# Mutating a minibinder against 3-dehydroquinate dehydratase

A loop phenylalanine, just past the end of a β-strand, marked the binding site on 3-dehydroquinate dehydratase from Carnobacterium. The starting design, a 64-residue minibinder, surrounded this ring with aliphatic side chains, paired its third strand with the target's strand, and laid its helix against the neighbouring target helices. Every structure and binding outcome here was computed, and nothing was measured.

Target sequence: MKIVIINGPNLNFLGTREPEIYGTQTLEEIESKIQKYAETQEVDCSFFQSNSEGELIDRIQQAHMDKADGIVLNPAAYTHYSYAIHDAVKSIMIPTVEVHLSAIHARESFRKESVIASACIGQISGFGPTGYLLAIHALKEVIK

Starting binder: MKLVLEAENDEIVAIRLVKDGETIAVARWKISYFKPDESDVEFLKRLLEEEGLDVSIELKPIHY

A model of the two together, with the target as the first chain:
């Protein structure tokens, strides 16, 4: 099973900015936690992060070319306005789970503000790095 | 803390983590793709307990 973890803008600065909101773990530490979990689940994970909308779209399309089974997408700020990412996810027909680290994104008003959500099979917000593990768990259950 | 299971027609459509009456995390799914069952909820509960959280489970039917 091949799952692609795609992280959007500024997530490469995790652990540096607003730790009260986003936590103290770096992206590398989060990815290590995901990788260890994936190994226990016989999931082949790949990781990608970009600040560029176009690079995120290209990586989503590449998941189709690679015949990935699932995507975990944290679109960060693009959540609120990137119809282009929405269309990319919708067009490739790969089950995609939207993830946000912060409890701020768990509030009902923010969840309704995602323009990407309708292309995804689910949304997970506010569980911190555990949200990625839950996303992988859900993708495994969907693909069974 | 509580995991509040929101159910629609006896199917779990959302799982919310509630602390002091306030939702601090949520997982929501399109019912046509994924319908969590008890094992999925226990999986999440176990992950949270491994982080040191004390978590109970509550079922809340969604009203029309």
């Amino acid at each position: 099973m091949k799952i692609v973890i795609i992280n959007g803008p500024n997530l490469n600065f995790l652990g540096t900015r607003e730790p009260e909101i986003y936590g103290t773990q770096t992206l590398e530490e989060i990815e290590s936690k995901i990788q260890k979990y994936a190994e226990t689940q016989e999931v082949d994970c790949s990781f990608f992060q970009s600040n560029s909308e176009g690079e995120l779209i290209d990586r989503i399309q590449q998941a189709h070319m690679d015949k990935a089974d699932g995507i975990v997408l944290n679109p960060a700020a693009y959540t609120h306005y990137s119809y282009a990412i929405h269309d990319a996810v919708k067009s490739i027909m790969i089950p995609t789970v939207e993830v946000h680290l912060s409890a701020i994104h768990a509030r009902e008003s923010f969840r309704k503000e995602s323009v990407i959500a309708s292309a995804c099979i689910g949304q997970i917000s506010g569980f911190g790095p555990t949200g990625y593990l839950l996303a992988i768990h859900a993708l495994k259950e969907v693909i069974k | 803390m509580k995991l509040v299971l929101e159910a629609e027609n006896d199917e779990i459509v959302a799982i919310r983590l509630v602390k002091d009456g306030e939702t601090i995390a949520v997982a929501r799914w399109k019912i046509s793709y994924f319908k969590p069952d008890e094992s999925d909820v226990e999986f999440l509960k176990r992950l949270l307990e491994e982080e040191g959280l004390d978590v109970s489970i509550e079922l809340k039917p969604i009203h029309y």

Each candidate was made from the template, the best design at that point. Mutations always refer to binder residues.

## 1. K30->E

Binder K30, on the third strand, paired with target I121 and hydrogen-bonded to the backbone of target S118 and C120. Predicted binding was essentially unchanged, and the template was kept. Glutamate lost the bonds to S118 and C120 but preserved the pairing, which needs only main-chain atoms. A new contact between binder W29 and target L134 may have offset the loss.

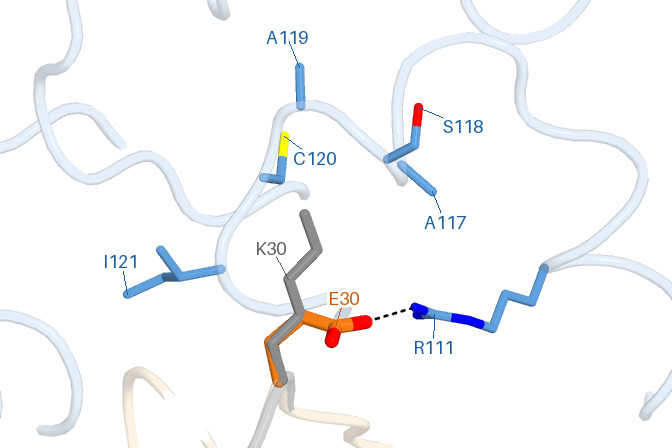
K30->E near target S118, C120 and I121, with the old side chain gray, the new one orange and target residues blue. These views use one predicted model apiece and draw its polar contacts as dashes; some don't hold up in repeat predictions, and the text doesn't count them.

## 2. D40->S

On the binder's helix, D40 hydrogen-bonded to target H137 and lay near the like charge of target E141. The candidate scored below the template. Serine kept the hydrogen bond and removed the apparent repulsion, so the contacts did not explain the drop. A carboxylate may simply have been the better partner for histidine.

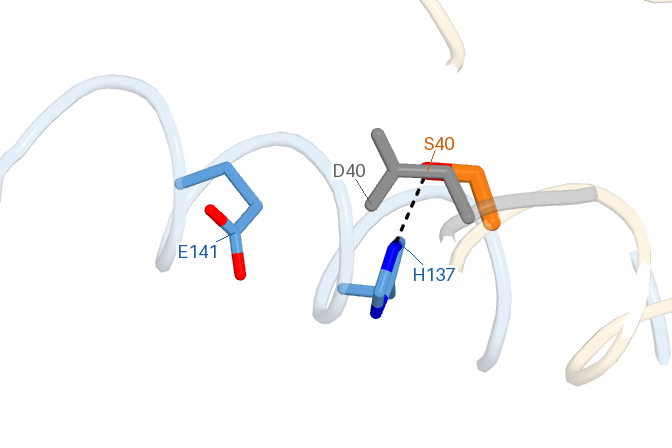
D40->S beside target H137 and E141.

## 3. A25->K

The methyl group of binder A25, on the third strand, rested against target G126 and F127. Predicted binding was sharply reduced, and the binder could no longer be placed reliably. Lysine probably needed more room than this close approach allowed, and would also have brought a charge into nonpolar surroundings.

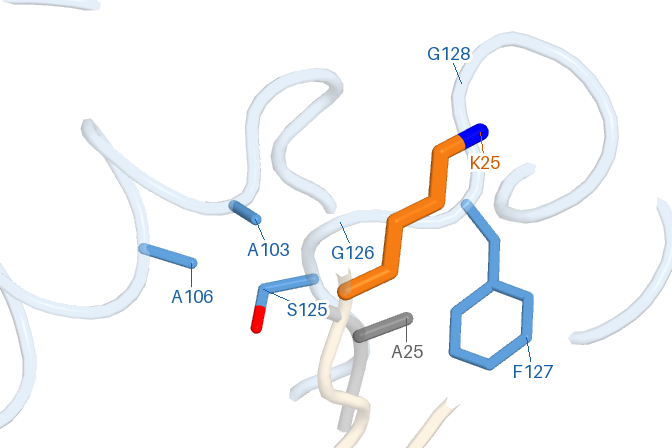
A25->K with target S125, G126 and F127.

## 4. Y33->S

Binder Y33, in the loop after the third strand, leaned on target I121. The serine candidate outperformed the template in silico and replaced it. S33 still touched I121 and added a hydrogen bond to its backbone, suggesting that a short polar side chain fitted this spot more easily than a large ring.

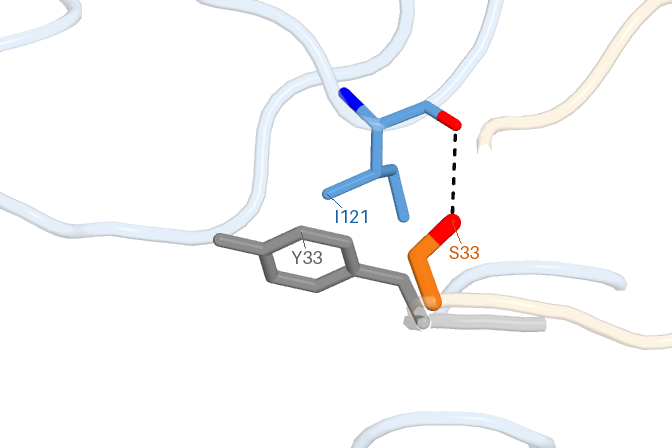
Y33->S next to target I121.

## 5. A25->N + A27->H + K30->Y

Along the binder's pairing strand, A25 touched target G126 and F127, A27 touched target I124, and K30 engaged target S118, C120 and I121. This candidate scored far below the template and yielded no dependable model of the complex. Enlarging both alanines may have held the strands apart, although no mutation could be blamed individually.

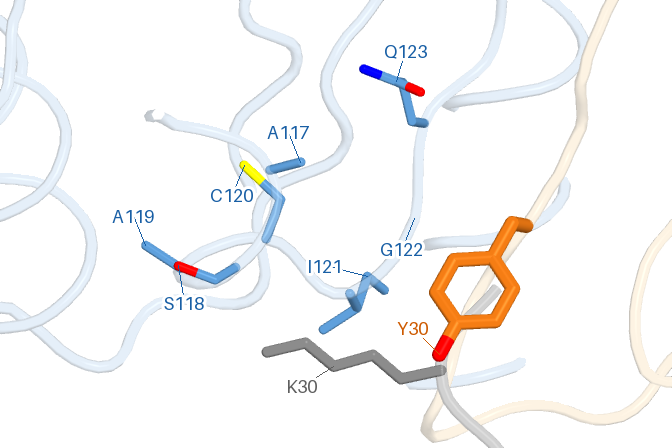
K30->Y, laid onto the template's pose, near target S118, C120 and I121.

## 6. A25->H + W29->F

Binder A25 sat against target G126 and F127, while W29 covered target V97, G122, I124 and A138. The pair was predicted to be very harmful, leaving the binding mode uncertain. Crowding at position 25 seemed the likeliest cause, given candidate 3, but the effect of F29 could not be separated.

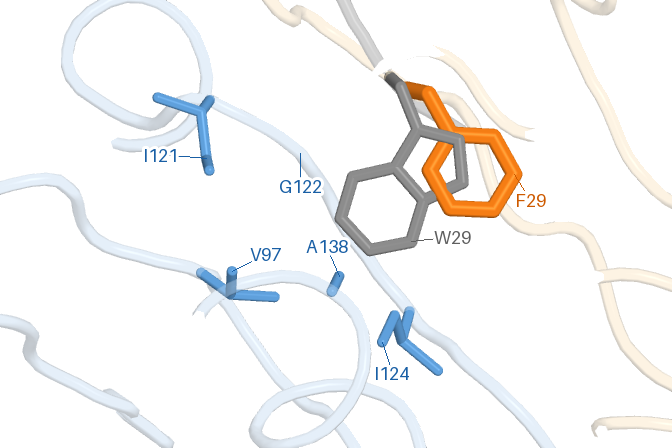
W29->F, superimposed on the template's pose, with target V97, G122, I124 and A138.

## 7. K30->E

In the template carrying S33, binder K30 lay against target S118, C120 and I121 and hydrogen-bonded to the backbone of each. This time the glutamate candidate was predicted to bind more weakly. E30 retained only the I121 interactions, and binder S33 lost its hydrogen bond to that residue. Lysine can donate hydrogen bonds to backbone carbonyls whereas glutamate cannot, and the cost of that difference apparently depended on the adjacent binder loop.

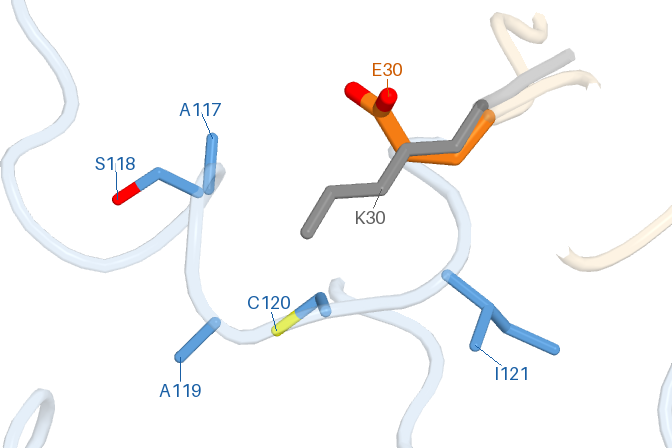
K30->E facing target S118, C120 and I121.

## 8. A27->G + D40->N

Binder A27 contacted target I124, and D40 hydrogen-bonded to target H137. The candidate underperformed by a wide margin in silico. N40 kept its bond, but G27 only grazed the target, and binder K30 and S33 lost interactions around target S118 and I121. New contacts with target F127 and H137 did not compensate. Glycine probably left a gap and loosened the strand, and losing the charge at position 40 may have contributed, as in candidate 2.

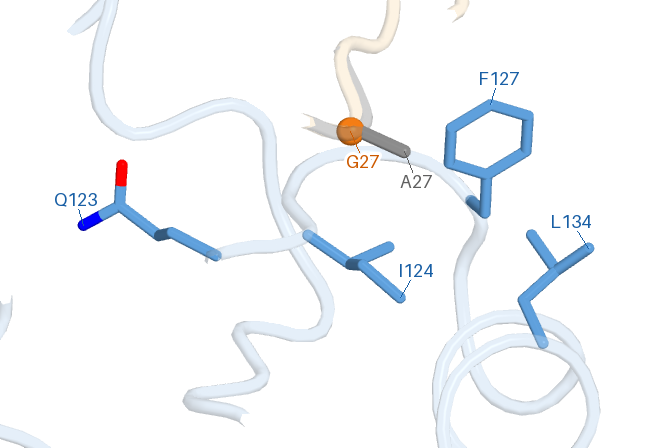
A27->G opposite target Q123, I124 and F127.

## 9. A7->D + W29->F + P61->E

Binder A7 and P61 had no consistent target partners, whereas W29 touched target V97, G122, I124 and A138. Predicted binding was improved, and all three mutations entered the template. F29 kept those contacts except V97. Binder R28 left the like charge of target R111 and met target F110, while binder S33 lost its hydrogen bond. The smaller ring may have let the strand settle better, though the two acidic residues could also have mattered. The result pointed further toward H25 as the problem in candidate 6.

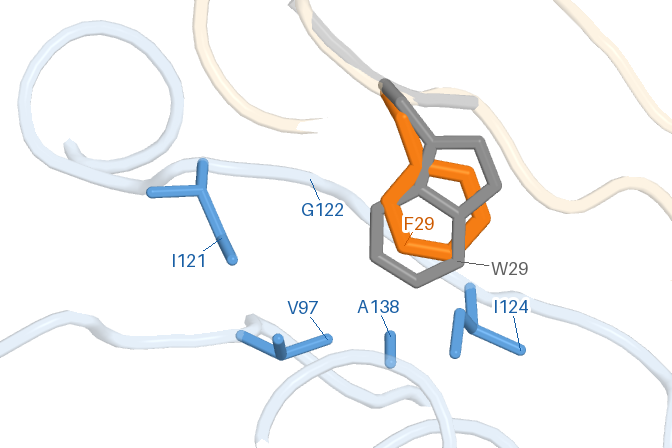
W29->F among target V97, G122, I124 and A138.

## 10. I24->R

Binder I24, on the third strand, only brushed target A103, A106 and G126. The mutation was predicted to be harmless, but brought no gain and was not kept. Arginine made the same glancing contacts, consistent with a peripheral position that had more room than its neighbour A25.

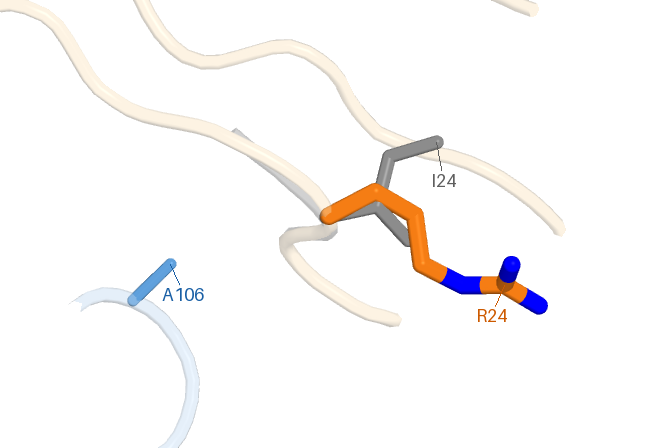
I24->R near target A106.

## 11. L47->I + E51->D

On the binder's helix, L47 touched target T130 and L133, and E51 hydrogen-bonded to T130. The candidate scored about level with the template, which stayed in place. I47 lost L133, while D51 kept the hydrogen bond and added a salt bridge to target K33. The polar gain may have balanced the loss of packing.

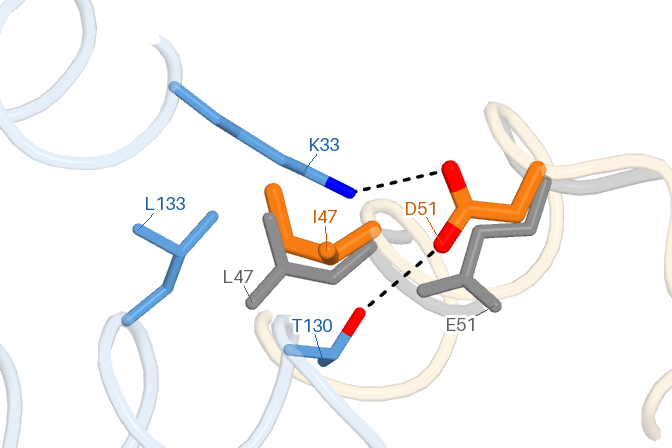
L47->I + E51->D with target K33, T130 and L133.

## 12. V4->I + E11->D

Neither binder V4, on the first strand, nor E11, in a loop, made lasting contact with the target. The candidate was predicted to bind more tightly and became the template. I4 and D11 also stayed out of the interface, so contacts offered no explanation. An effect on the binder's own fold was possible.

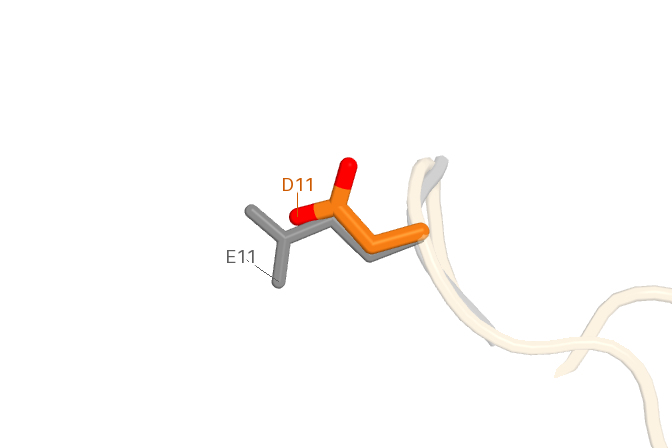
E11->D, with no target residue close enough to be drawn.

## 13. F34->Y + L48->F

Binder loop residue F34 lay on target A138, E141 and V142, and helix residue L48 met target F127. Together the mutations reduced predicted binding. Both new rings kept the same partners, and binder E51 gained a salt bridge to target K33, but binder L44 lost target L134. Extra bulk at either position may have shifted the helix.

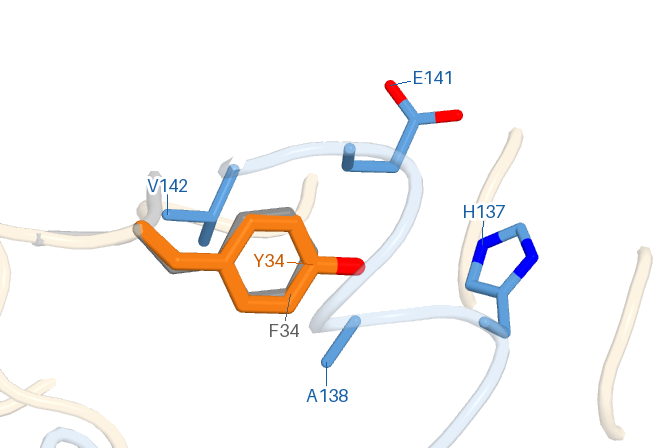
F34->Y against target A138, E141 and V142.

## 14. F29->R

Binder F29 occupied the nonpolar patch formed by target G122, I124 and A138. With arginine, the candidate scored far below the template. R29 formed a salt bridge to target E141 but kept only A138 from the patch, and binder F34 lost its own contact with A138. The ion pair probably could not repay the cost of replacing a ring with a charged chain in hydrophobic surroundings.

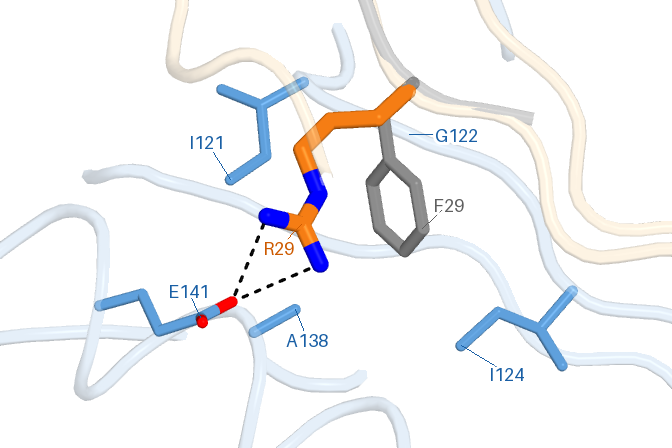
F29->R with target G122, I124, A138 and E141.

## 15. L48->N

Binder L48 was one of the leucines surrounding target F127. The mutation was predicted to be harmful. Asparagine scarcely reached the ring, although binder L3 now touched it, and binder E51 traded its hydrogen bond with target T130 for a salt bridge with target K33. A short polar amide likely covered F127 less well than leucine.

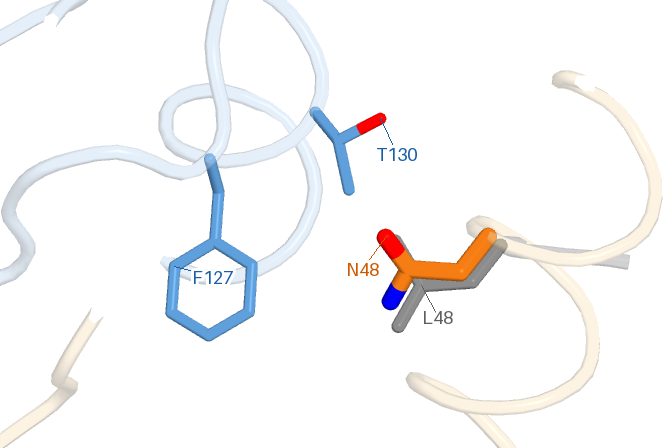
L48->N beside target F127 and T130.

## 16. F29->Y + F43->Y

Binder F29 contacted target G122, I124 and A138, while F43, on the helix, contacted target Y37, L134 and H137. Predicted binding was about the same, and neither mutation was carried forward. Y29 kept only A138, and Y43 gave up L134 while gaining a hydrogen bond to Y37. That bond may have made up for lost packing. Since Y29 shed the same contacts as R29, charge or lost aromaticity looked the likelier problem in candidate 14.

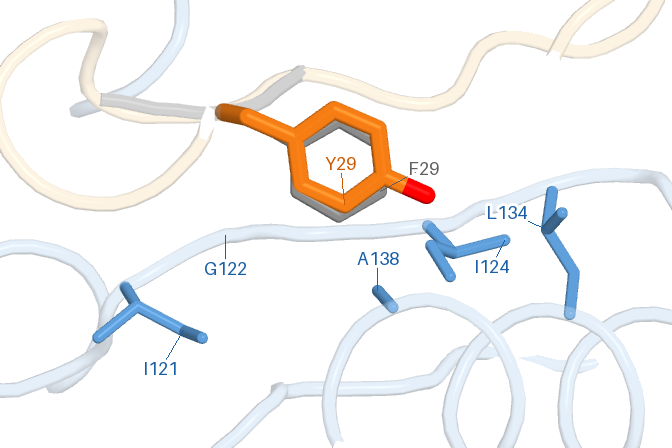
F29->Y near target G122, I124 and A138.

## 17. K60->R

Binder K60 lay in a loop with no regular target contact. The candidate performed much like the template in silico and was set aside. R60 found no partner either, as expected for a conservative change outside the interface, and a renewed contact between binder K30 and target S118 brought no evident benefit.

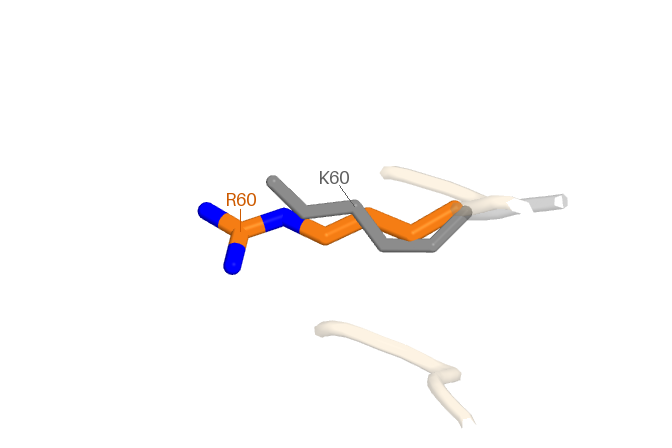
K60->R, with no target residue near enough to show.

## 18. L17->Y + L44->V + E51->F

Binder L17, on the second strand, touched target F127. On the helix, L44 touched target F127 and L134, and E51 hydrogen-bonded to target T130. The candidate was predicted to bind far more weakly. Y17 and V44 kept their partners, but F51 lost the hydrogen bond and only skimmed target K33 and T130. That loss, a poorer fit around F127, or both could have been responsible.

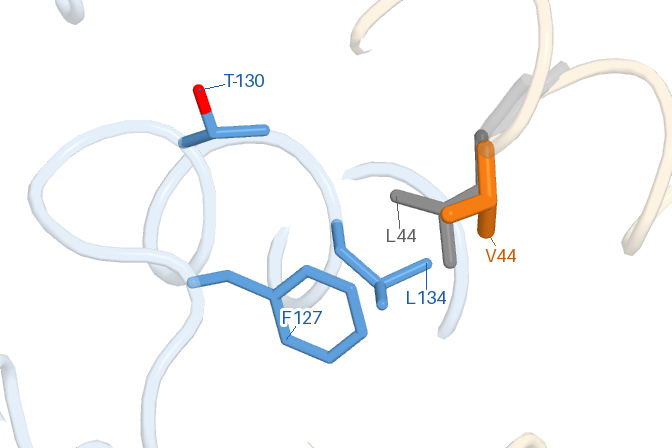
L44->V with target F127, T130 and L134.

## 19. A27->L + F29->H + S33->M

Binder A27 faced target I124, F29 covered target G122, I124 and A138, and S33 touched target I121. Predicted binding fell steeply, and no trustworthy bound arrangement emerged. Leucine may have overfilled the space at position 27, and histidine may have been too polar for position 29, but the three effects were not separated.

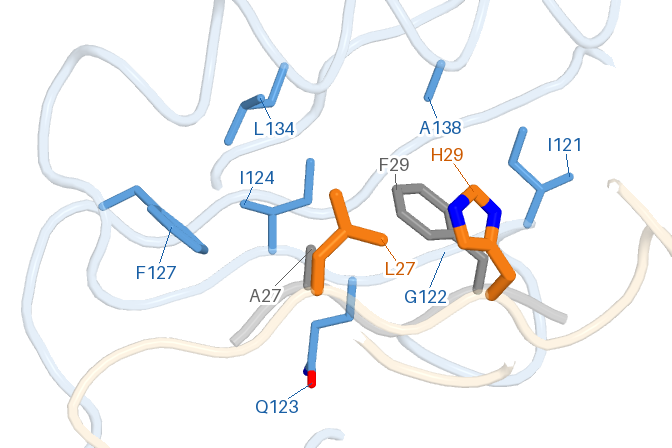
A27->L + F29->H near target G122, I124, F127 and A138.

## The resulting design

Candidate 12 was the best overall and scored far above the starting design. It carried V4->I + A7->D + E11->D + W29->F + Y33->S + P61->E, and its interface was predicted with confidence.

Final binder: MKLILEDENDDIVAIRLVKDGETIAVARFKISSFKPDESDVEFLKRLLEEEGLDVSIELKEIHY

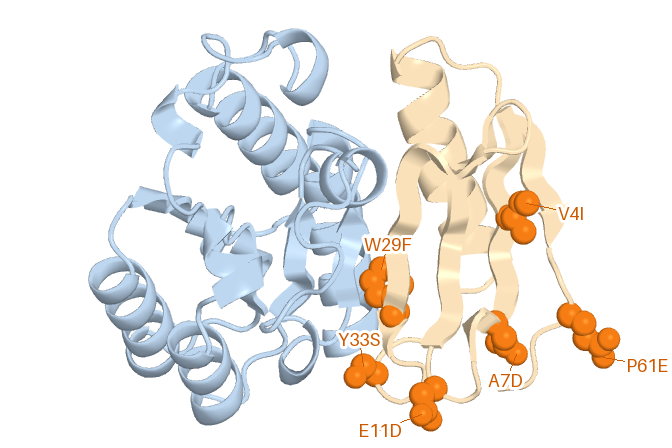
The final complex, with the target pale blue, the binder pale orange and side chains that differ from the start as orange spheres.

## What this target wants from a binder

The predictions favored a binder strand whose backbone at positions 26, 28 and 30 paired with target S125, Q123 and I121. Alanine suited binder positions 25 and 27. Every candidate that changed either did far worse, although only A25->K was tested alone. Position 29 favored an uncharged aromatic ring over target G122, I124 and A138, with phenylalanine in the best design. Serine was preferred to tyrosine at binder position 33, and alongside it lysine was preferred to glutamate at position 30.

Beside the strand, the models favored binder leucines 17, 44 and 48 around target F127, with binder F34, F43 and L47 covering the target's helical surface. Acidic side chains at binder positions 40 and 51 supplied hydrogen bonds to target H137 and T130.

The predictions argued against bulk at the two alanines, glycine at 27, positive charge at 29, a short polar residue at 48 and loss of the carboxylate at 40. No candidate that gained a salt bridge outscored its template, so close nonpolar fit and intact strand pairing appeared to matter more than added ion pairs.